Client: A phenylalanine on a helix of the target sits in the middle of this site, with a tyrosine and a tryptophan nearby. The target is the Corynebacterium UPF0102 protein ckrop_1174, and the binder is a nanobody, each numbered sequentially along its chain.

Target: MGTDGSTQTQLCLDDDYASAFVGSCSTRLLGRWGEDRAAEWLVRQGFVIVDRNWRFRGGELDIVATLNTDARNSPAVCAVVEVKTRRTQFFGGGVEAITRKKQQTLRRGMSQWLAAHPDVHPQFIRIDLIDIAVHPPSEAMPWRCSLEHFEEVA

Starting nanobody: QVQLVESGGGLVQPGGSLRLSCAASGFTFSDSHMTWVRQAPGKGPEWIAVIFASGESDRTDSTKGRFTISRDNAKNTLYLQMTSLKPEDTALYYCAKLGSFFDPKTYRGPGTQVTVSS

Here is the predicted structure of the unmutated complex.
Amino acid sequence: MGTDGSTQTQLCLDDDYASAFVGSCSTRLLGRWGEDRAAEWLVRQGFVIVDRNWRFRGGELDIVATLNTDARNSPAVCAVVEVKTRRTQFFGGGVEAITRKKQQTLRRGMSQWLAAHPDVHPQFIRIDLIDIAVHPPSEAMPWRCSLEHFEEVA
Amino acid sequence: QVQLVESGGGLVQPGGSLRLSCAASGFTFSDSHMTWVRQAPGKGPEWIAVIFASGESDRTDSTKGRFTISRDNAKNTLYLQMTSLKPEDTALYYCAKLGSFFDPKTYRGPGTQVTVSS
């Protein structure tokens, strides 16, 4: 596994066929693909995915995940993970993707989620961002995908 | 080891139909995202359709309404139903297993030829 698992990692798209898909599929499908990559990343980091695409009044929670379950479903961390997936040559844009208004919406959603799941008793609740960028090829680099996991952005 | 084998191609008249099949082995098919990609001589690969492990699917605009992707997890088989075929659909059609975070390599078969004669 990579030494950068807490902040950033890269996936090399080493086949023209995978590159054709992520380079040209619809924005909706790209987002779905990216959420799957984010969920896989979180599992690799030791998280358990407890919910996905959970709808509430005012929004949707992309991923709800827990970490370090010490006793009887009392996880140390419960994270709401917002996932942003995009085709771009830009780097570093993901930090500004969660506005104060969006953070408030996510906190409200997390409160509603916990009320709907009374058997989950986390010690710490946080909001994370996973930013997935698909980068077009250049002379020096093939198509590539980068994933940045920003912990505790709120 | 991952193995994908396409079949069902052939020569067909414009307006005709074909059903391509892809037999999969060497991996847990039901957990995989699968795709069809075609490549005409002298051109780069063109993504045609994808079906996720969840069953959610989509297809490229140029084949929308004419091509339908499906899967049968009990038979480890991926399908592409093609209708209203046009000469520009002539290509080598490949079945591919999309990579995951745990195995980022994309695997594909040798392809099956579809020729639409005008």
């Amino acid at each position: 596994m990579g030494t950068d698992g807490s902040t950033q990692t890269q996936l090399c798209l080493d086949d023209d066929y995978a590159s054709a898909f992520v380079g040209s599929c619809s924005t909706r499908l790209l987002g779905r693909w990216g959420e799957d990559r984010a969920a896989e990343w979180l599992v690799r980091q030791g998280f358990v995915i407890v919910d996905r695409n959970w709808r509430f009044r005012g929004g949707e929670l992309d991923i709800v995940a827990t970490l370090n379950t010490d006793a009887r479903n009392s996880p140390a961390v419960c994270a709401v993970v917002e996932v942003k997936t995009r085709r771009t040559q830009f780097f570093g844009g993901g930090v500004e993707a969660i506005t104060r208004k969006k953070q408030q919406t996510l906190r409200r959603g997390m409160s509603q989620w916990l009320a709907a799941h009374p058997d989950v008793h986390p010690q710490f609740i946080r909001i994370d961002l996973i930013d997935i960028a698909v980068h077009p090829p250049s002379e020096a680099m093939p198509w590539r995908c980068s994933l940045e996991h920003f912990e505790e952005v709120a | 080891q991952v193995q994908l084998v396409e079949s069902g191609g052939g020569l067909v008249q414009p307006g005709g139909s074909l059903r391509l099949s892809c037999a999969a082995s060497g991996f847990t098919f039901s957990d995989s995202h699968m795709t069809w990609v075609r490549q005409a001589p002298g051109k780069g690969p063109e993504w045609i359709a994808v079906i996720f492990a969840s069953g959610e699917s989509d297809r490229t605009d140029s084949t929308k309404g004419r091509f339908t992707i499906s899967r049968d997890n009990a038979k480890n088989t991926l399908y592409l139903q093609m209708t209203s075929l046009k000469p520009e659909d002539t290509a080598l059609y490949y079945c591919a297993k999309l990579g995951s975070f745990f195995d980022p390599k994309t695997y594909r078969g040798p392809g099956t030829q579809v020729t639409v004669s005008s």

Consultant: Every structure and binding outcome here is predicted rather than measured. Each mutant of the nanobody is compared with the parent sequence, meaning the best design so far.

Client: Does glutamate 56 to lysine make the nanobody stickier?

Consultant: No, it is predicted to be less sticky. In CDR2, Glu56 forms salt bridges with the target's Arg28 and Arg32. Lysine probably repels both, and the mutant has no reliable pose.

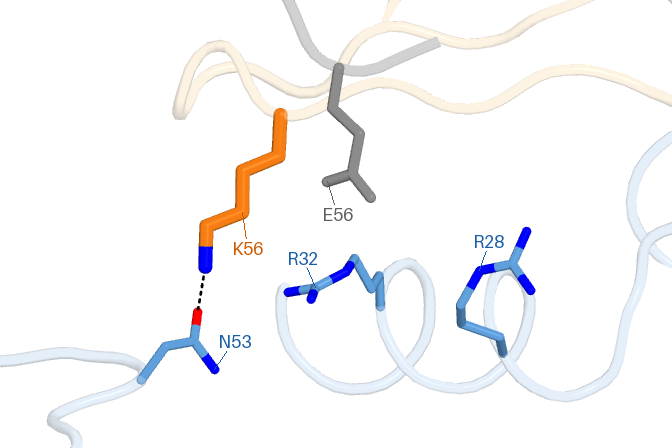
Glutamate 56 to lysine near target Arg28 and Arg32, with the old side chain gray, the new one orange and target residues blue. Here and below, any dashes link polar atoms that lie close in one sampled model; a bond that most other predictions lack is treated as absent in the text.

Client: How about phenylalanine 101 to tyrosine with proline 104 to alanine: better, worse or equivalent?

Consultant: A worse binder, by prediction. In CDR3, Phe101 rests against target Thr9, Leu11, Glu40, Trp41 and Arg44, while Pro104 has no consistent contact. The mutant cannot be placed with confidence. Burying a hydroxyl or loosening the loop could each be responsible.

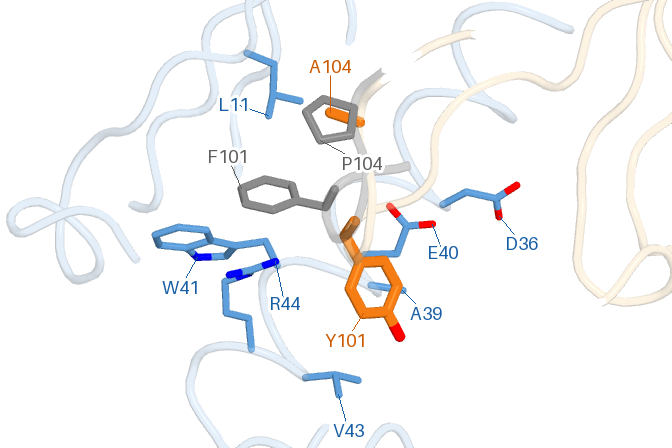
Phenylalanine 101 to tyrosine and proline 104 to alanine, overlaid on the earlier pose near target Leu11, Glu40 and Trp41.

Client: Does glycine 99 to tyrosine disrupt association?

Consultant: Yes, modelled association suffers. Gly99 in CDR3 only grazes target Arg37, and no dependable pose emerges with tyrosine. The loop may need glycine's small size or flexibility.

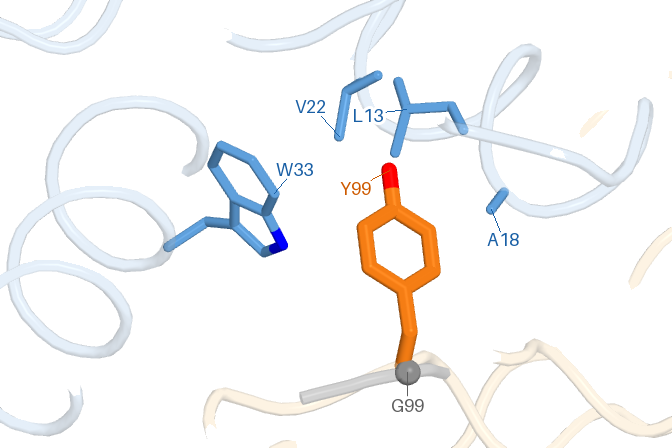
Glycine 99 to tyrosine, overlaid on the earlier pose near target Leu13, Ala18, Val22 and Trp33.

Client: Would aspartate 58 to tryptophan bind better or worse than the parent sequence?

Consultant: Worse, the prediction says. Asp58 in CDR2 hydrogen-bonds to target Ser26 and lies against Leu29. A bulky indole may not fit there, though the mutant's placement is too uncertain to tell.

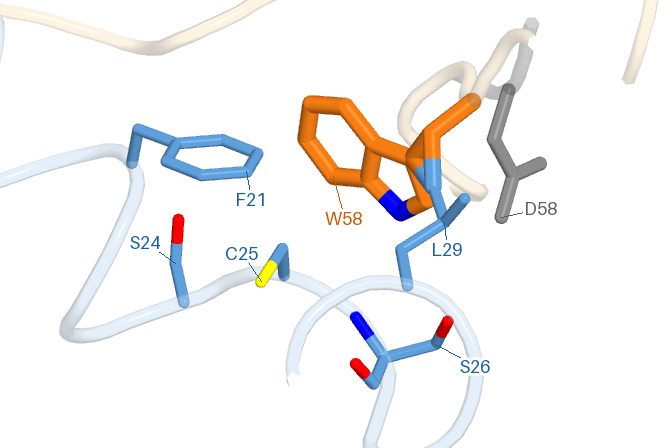
Aspartate 58 to tryptophan, with target Phe21, Ser26 and Leu29.

Client: Does phenylalanine 101 to serine give the target a stronger partner?

Consultant: No, a weaker one is expected, with no convincing pose. Serine is small and polar, so it probably cannot replace the ring's hydrophobic contact with target Leu11 and Trp41.

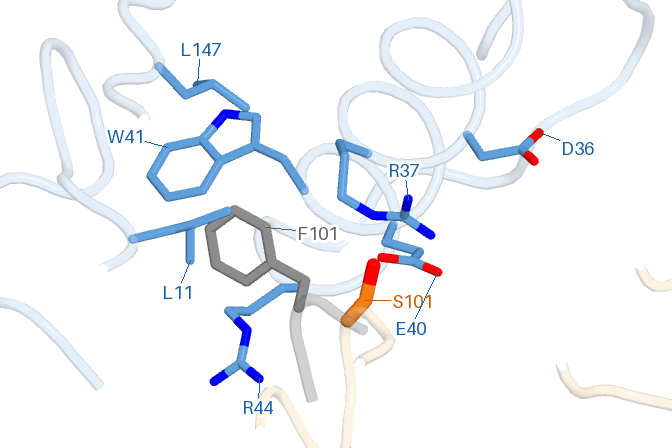
Phenylalanine 101 to serine, overlaid on the earlier pose near target Leu11, Glu40, Trp41 and Arg44.

Client: Is histidine 33 to methionine with threonine 106 to tryptophan worth pursuing?

Consultant: Yes, predicted binding improves, and both enter the parent sequence. In CDR1, position 33 trades a hydrogen bond to target Asp36 for contact with Phe21 and Trp33, aromatics that suit a flexible, nonpolar methionine. In CDR3, position 106 moves from target Asp15 to Tyr17, Ala18 and Phe21.

Elsewhere, binder Trp47 gains a hydrogen bond to target Ser24, binder Phe52 leaves target Phe21 and Trp33, and binder Phe101 loses a backbone hydrogen bond to target Arg44. Neither mutation can take the credit alone.

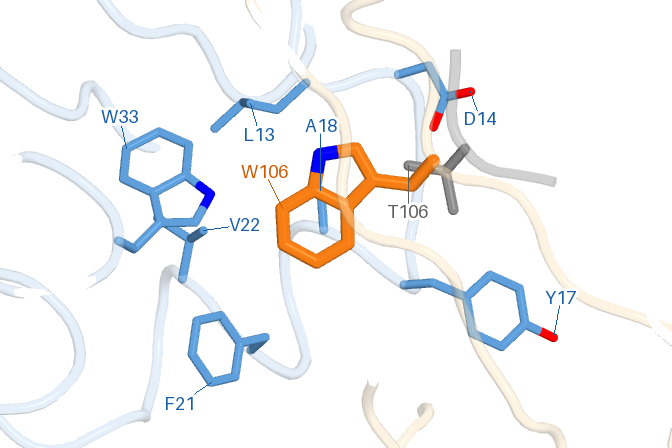
Threonine 106 to tryptophan, with target Tyr17, Ala18 and Phe21.

Client: Does phenylalanine 101 to aspartate with phenylalanine 102 to tyrosine make it stickier?

Consultant: No, it is computed to be far less sticky. Binder Phe101 touches target Leu11 and makes a backbone hydrogen bond with Glu40, while its CDR3 neighbour Phe102 meets target Arg44. The mutant has no trustworthy pose. A carboxylate on a hydrophobic patch beside Glu40 is a plausible cause, but the pair does not isolate it.

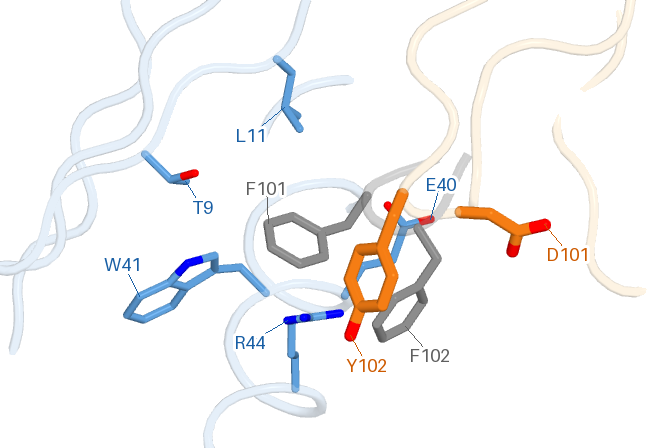
Phenylalanine 101 to aspartate and phenylalanine 102 to tyrosine, overlaid on the earlier pose near target Leu11, Glu40 and Arg44.

Client: How do you rate aspartate 58 to leucine with serine 100 to arginine?

Consultant: A far worse binder in the prediction. In this parent sequence, Asp58 forms a salt bridge with target Arg28 and touches Leu29, while Ser100 in CDR3 skims target Arg37 and Glu40. Leucine cannot keep that bridge, and arginine might crowd or repel Arg37. Without a reliable pose, both explanations are tentative.

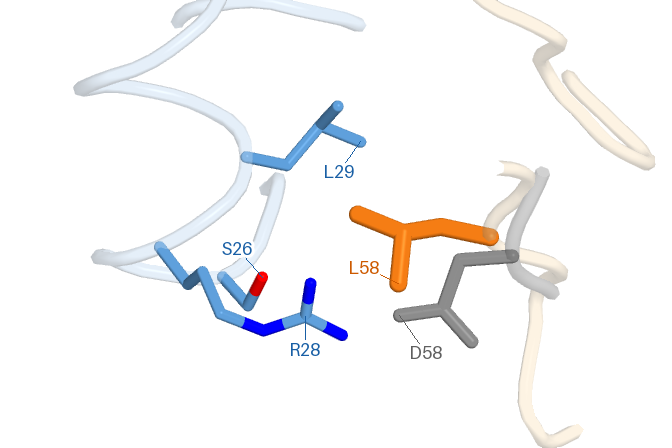
Aspartate 58 to leucine, with target Ser26, Arg28 and Leu29.

Client: Does valine 50 to tyrosine with leucine 98 to valine disrupt association?

Consultant: Yes, predicted association weakens. Tyr50 in CDR2 reaches the same target residues as valine, Phe21 and Leu29. The shorter Val98 in CDR3 loses target Phe21 and only brushes Trp33. Binder Met33 also loses target Trp33, and framework Gln39 loses a hydrogen bond to target Tyr17. Either size change may disturb the central fit.

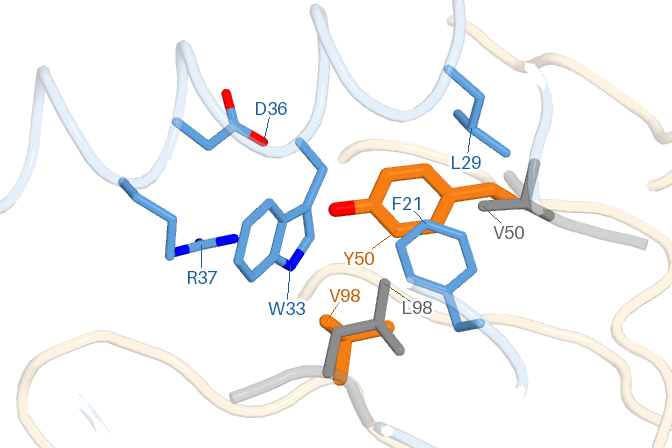
Valine 50 to tyrosine and leucine 98 to valine, with target Phe21, Leu29 and Trp33.

Client: Would glycine 99 to threonine bind better or worse?

Consultant: Worse than the parent sequence, as modelled. Threonine grazes target Arg37 just as glycine does, but the hydrogen bond from binder Gln39 to target Tyr17 disappears. Since tyrosine also does worse here, I suspect the loop's shape depends on glycine.

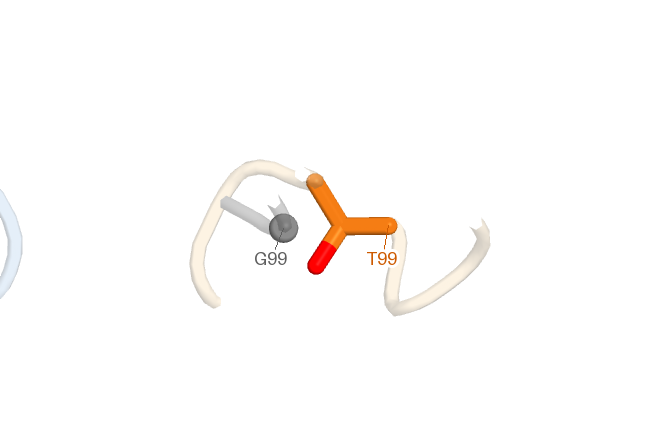
Glycine 99 to threonine, with no target residue close enough to be drawn.

Client: Could you check whether tryptophan 106 to arginine makes a stronger partner?

Consultant: It makes a weaker one, by prediction. Arginine keeps target Tyr17 and reaches Asp15, but gives up Ala18 and Phe21, and binder Gln39 again loses its hydrogen bond. A long, charged side chain may suit this partly nonpolar spot poorly, despite the nearby acid.

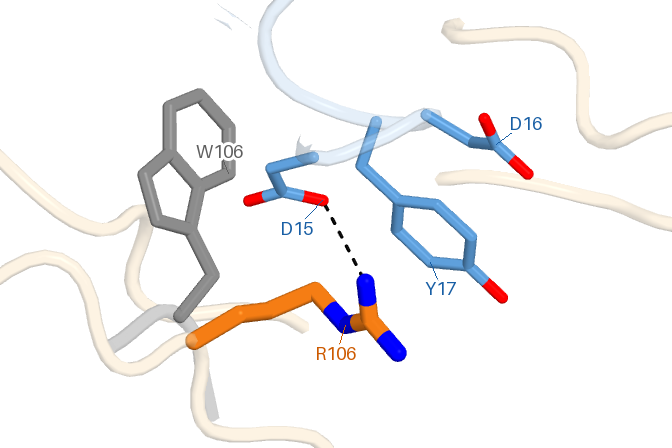
Tryptophan 106 to arginine near target Asp15, Asp16 and Tyr17, with the old binder overlaid on the new pose.

Client: Is glutamate 56 to tyrosine worth pursuing?

Consultant: Yes, it is expected to bind better and joins the parent sequence. The salt bridges to target Arg28 and Arg32 give way to packing against Leu29 and Arg32. An aromatic ring can cover a leucine and lie along an arginine, which may be worth more than exposed ion pairs, and it avoids the positive charge of lysine.

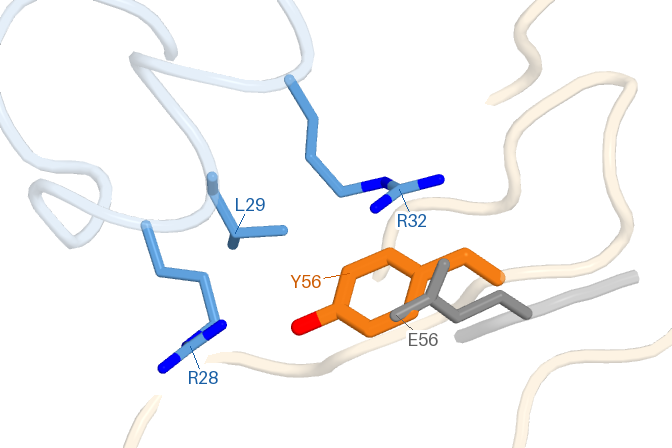
Glutamate 56 to tyrosine, with target Arg28, Leu29 and Arg32.

Client: Does tryptophan 106 to valine make it stickier?

Consultant: No, about equally sticky in the model, so tryptophan stays. In the current parent sequence, Trp106 touches target Asp15 and Tyr17, whereas valine touches only Asp15. The large ring apparently adds little.

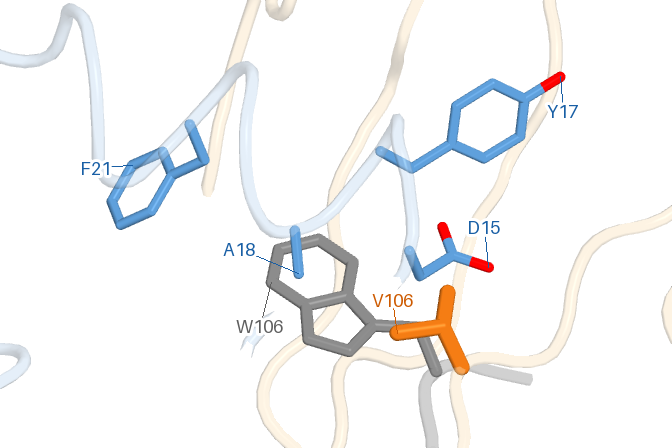
Tryptophan 106 to valine, with target Asp15, Tyr17, Ala18 and Phe21.

Client: Is leucine 98 to histidine with phenylalanine 101 to leucine better, worse or equivalent?

Consultant: A better binder is predicted, and both carry forward. Binder Leu98 by now only brushes target Trp33, whereas histidine rests against Phe21. Binder Leu101 keeps target Thr9 and Glu40, including the backbone hydrogen bond, and exchanges Leu11, Arg37 and Leu147 for Trp41. This patch evidently accepts a nonaromatic hydrophobe, although either mutation could supply the gain.

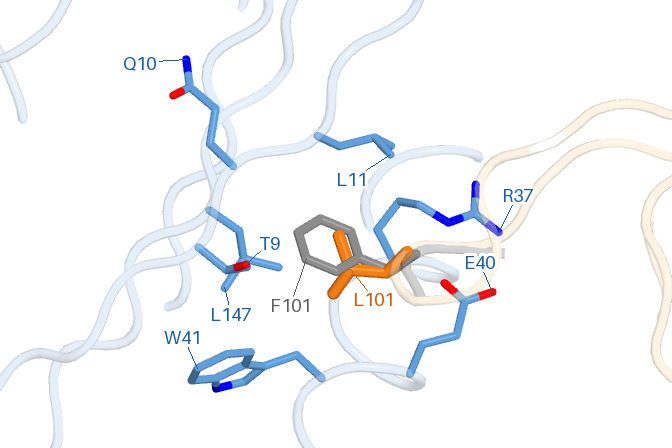
Phenylalanine 101 to leucine, with target Thr9, Leu11, Glu40 and Trp41.

Client: Does tryptophan 106 to threonine disrupt association?

Consultant: No, predicted association improves, so the original threonine returns to the parent sequence. It gives up the ring's current contacts with target Ala18 and Phe21, keeps Tyr17 and hydrogen-bonds to Asp15. Binder Ser100 gains contact with target Glu40, while binder His98 loses target Phe21.

Similarly sized valine brings no gain, which points to the hydroxyl, though the backgrounds differ. The result also hints that Met33 drives the earlier paired improvement.

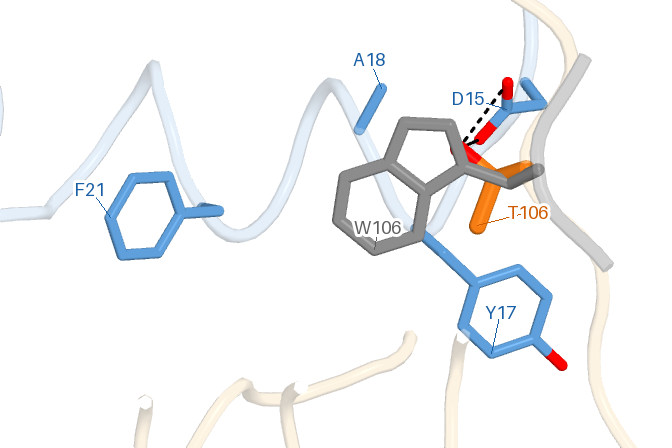
Tryptophan 106 to threonine, with target Asp15, Tyr17, Ala18 and Phe21.

Client: Would methionine 33 to arginine with valine 50 to phenylalanine bind better or worse?

Consultant: Far worse, as computed, with no credible pose. Binder Met33 covers target Phe21 and Trp33, and binder Val50 covers target Phe21 and Leu29. Burying a charge, adding bulk or both could spoil this hydrophobic centre.

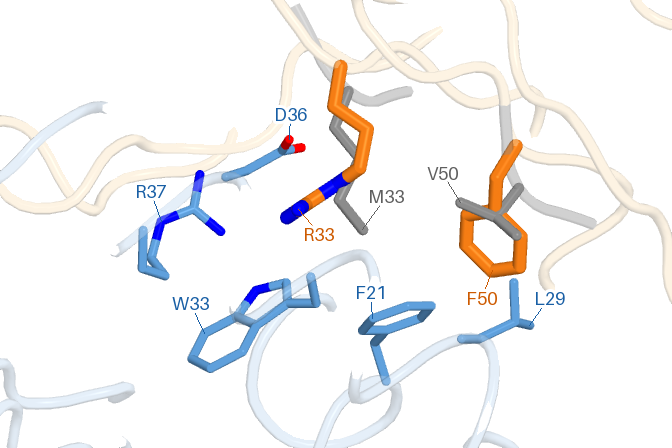
Methionine 33 to arginine and valine 50 to phenylalanine, with target Phe21, Leu29 and Trp33.

Client: Does serine 54 to threonine with aspartate 58 to tyrosine give a stronger partner?

Consultant: No, a much weaker one is predicted. In CDR2, position 54 goes from skimming target Arg32 to touching target Arg52, and position 58 stays against target Leu29. Binder His98 regains target Phe21, but binder Pro45, Ser100 and Thr106 lose target Asp16, Glu40 and Tyr17, respectively. The local contacts do not explain so large a drop, though the distant losses suggest the nanobody shifts.

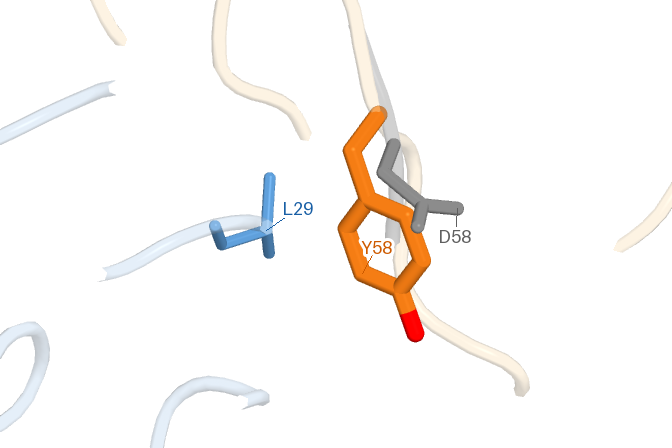
Aspartate 58 to tyrosine, with target Leu29.

Client: Is phenylalanine 102 to tyrosine worth pursuing alone?

Consultant: Not for binding, which is predicted to be about the same, so phenylalanine stays. Tyrosine keeps target Arg44 and loses Trp41. That tolerance suggests binder Asp101 is the main problem in the earlier pair.

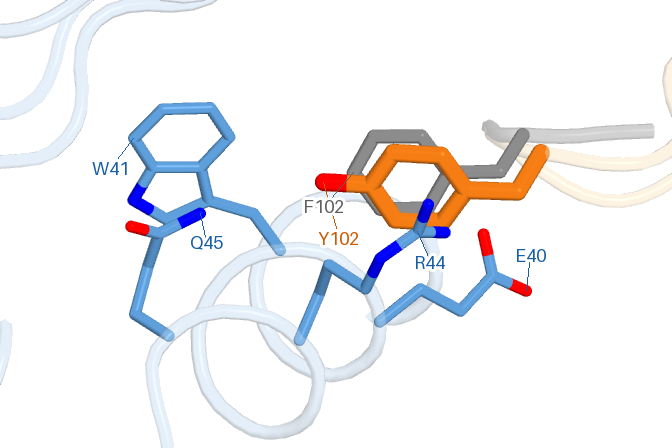
Phenylalanine 102 to tyrosine, with target Glu40, Trp41 and Arg44.

Client: Which design is best overall?

Consultant: The one combining histidine 33 to methionine, glutamate 56 to tyrosine, leucine 98 to histidine and phenylalanine 101 to leucine. It is predicted to bind far better than the starting nanobody, with a confidently modelled interface.

Its sequence is: QVQLVESGGGLVQPGGSLRLSCAASGFTFSDSMMTWVRQAPGKGPEWIAVIFASGYSDRTDSTKGRFTISRDNAKNTLYLQMTSLKPEDTALYYCAKHGSLFDPKTYRGPGTQVTVSS

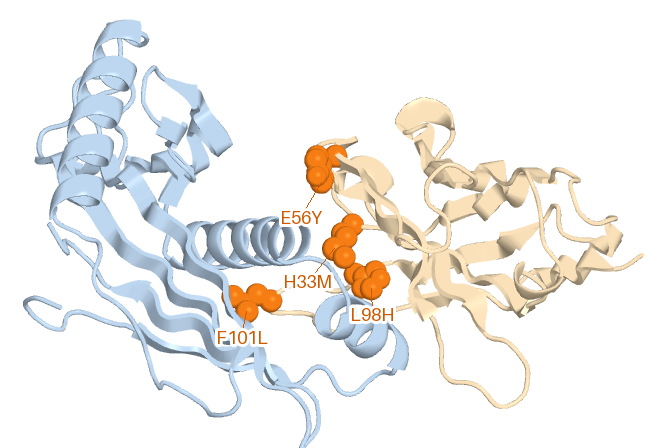
The whole final complex, with the target pale blue, the binder pale orange and side chains that differ from the start as orange spheres.

Client: What does this target want from a binder?

Consultant: The predictions favor hydrophobic cover over target Phe21, Leu29 and Trp33, supplied by binder Met33, Trp47, Val50 and Phe52, with Tyr56 extending it toward target Arg32. Framework Val37, Pro45 and Arg108 surround target Tyr17, and a small hydroxyl-bearing residue at binder position 106 suits target Asp15. Binder position 101 does best with a hydrophobe against target Leu11 and Trp41, keeping its backbone hydrogen bond to Glu40. Position 102 accepts phenylalanine or tyrosine beside target Arg44.

In the binder, they also favor keeping Gly99 and Asp58, and avoiding lysine at 56, arginine at 106 and polar residues at 101. Aromatics at 50 and arginine at 33 or 100 look unfavorable too, although that evidence comes only from paired mutations.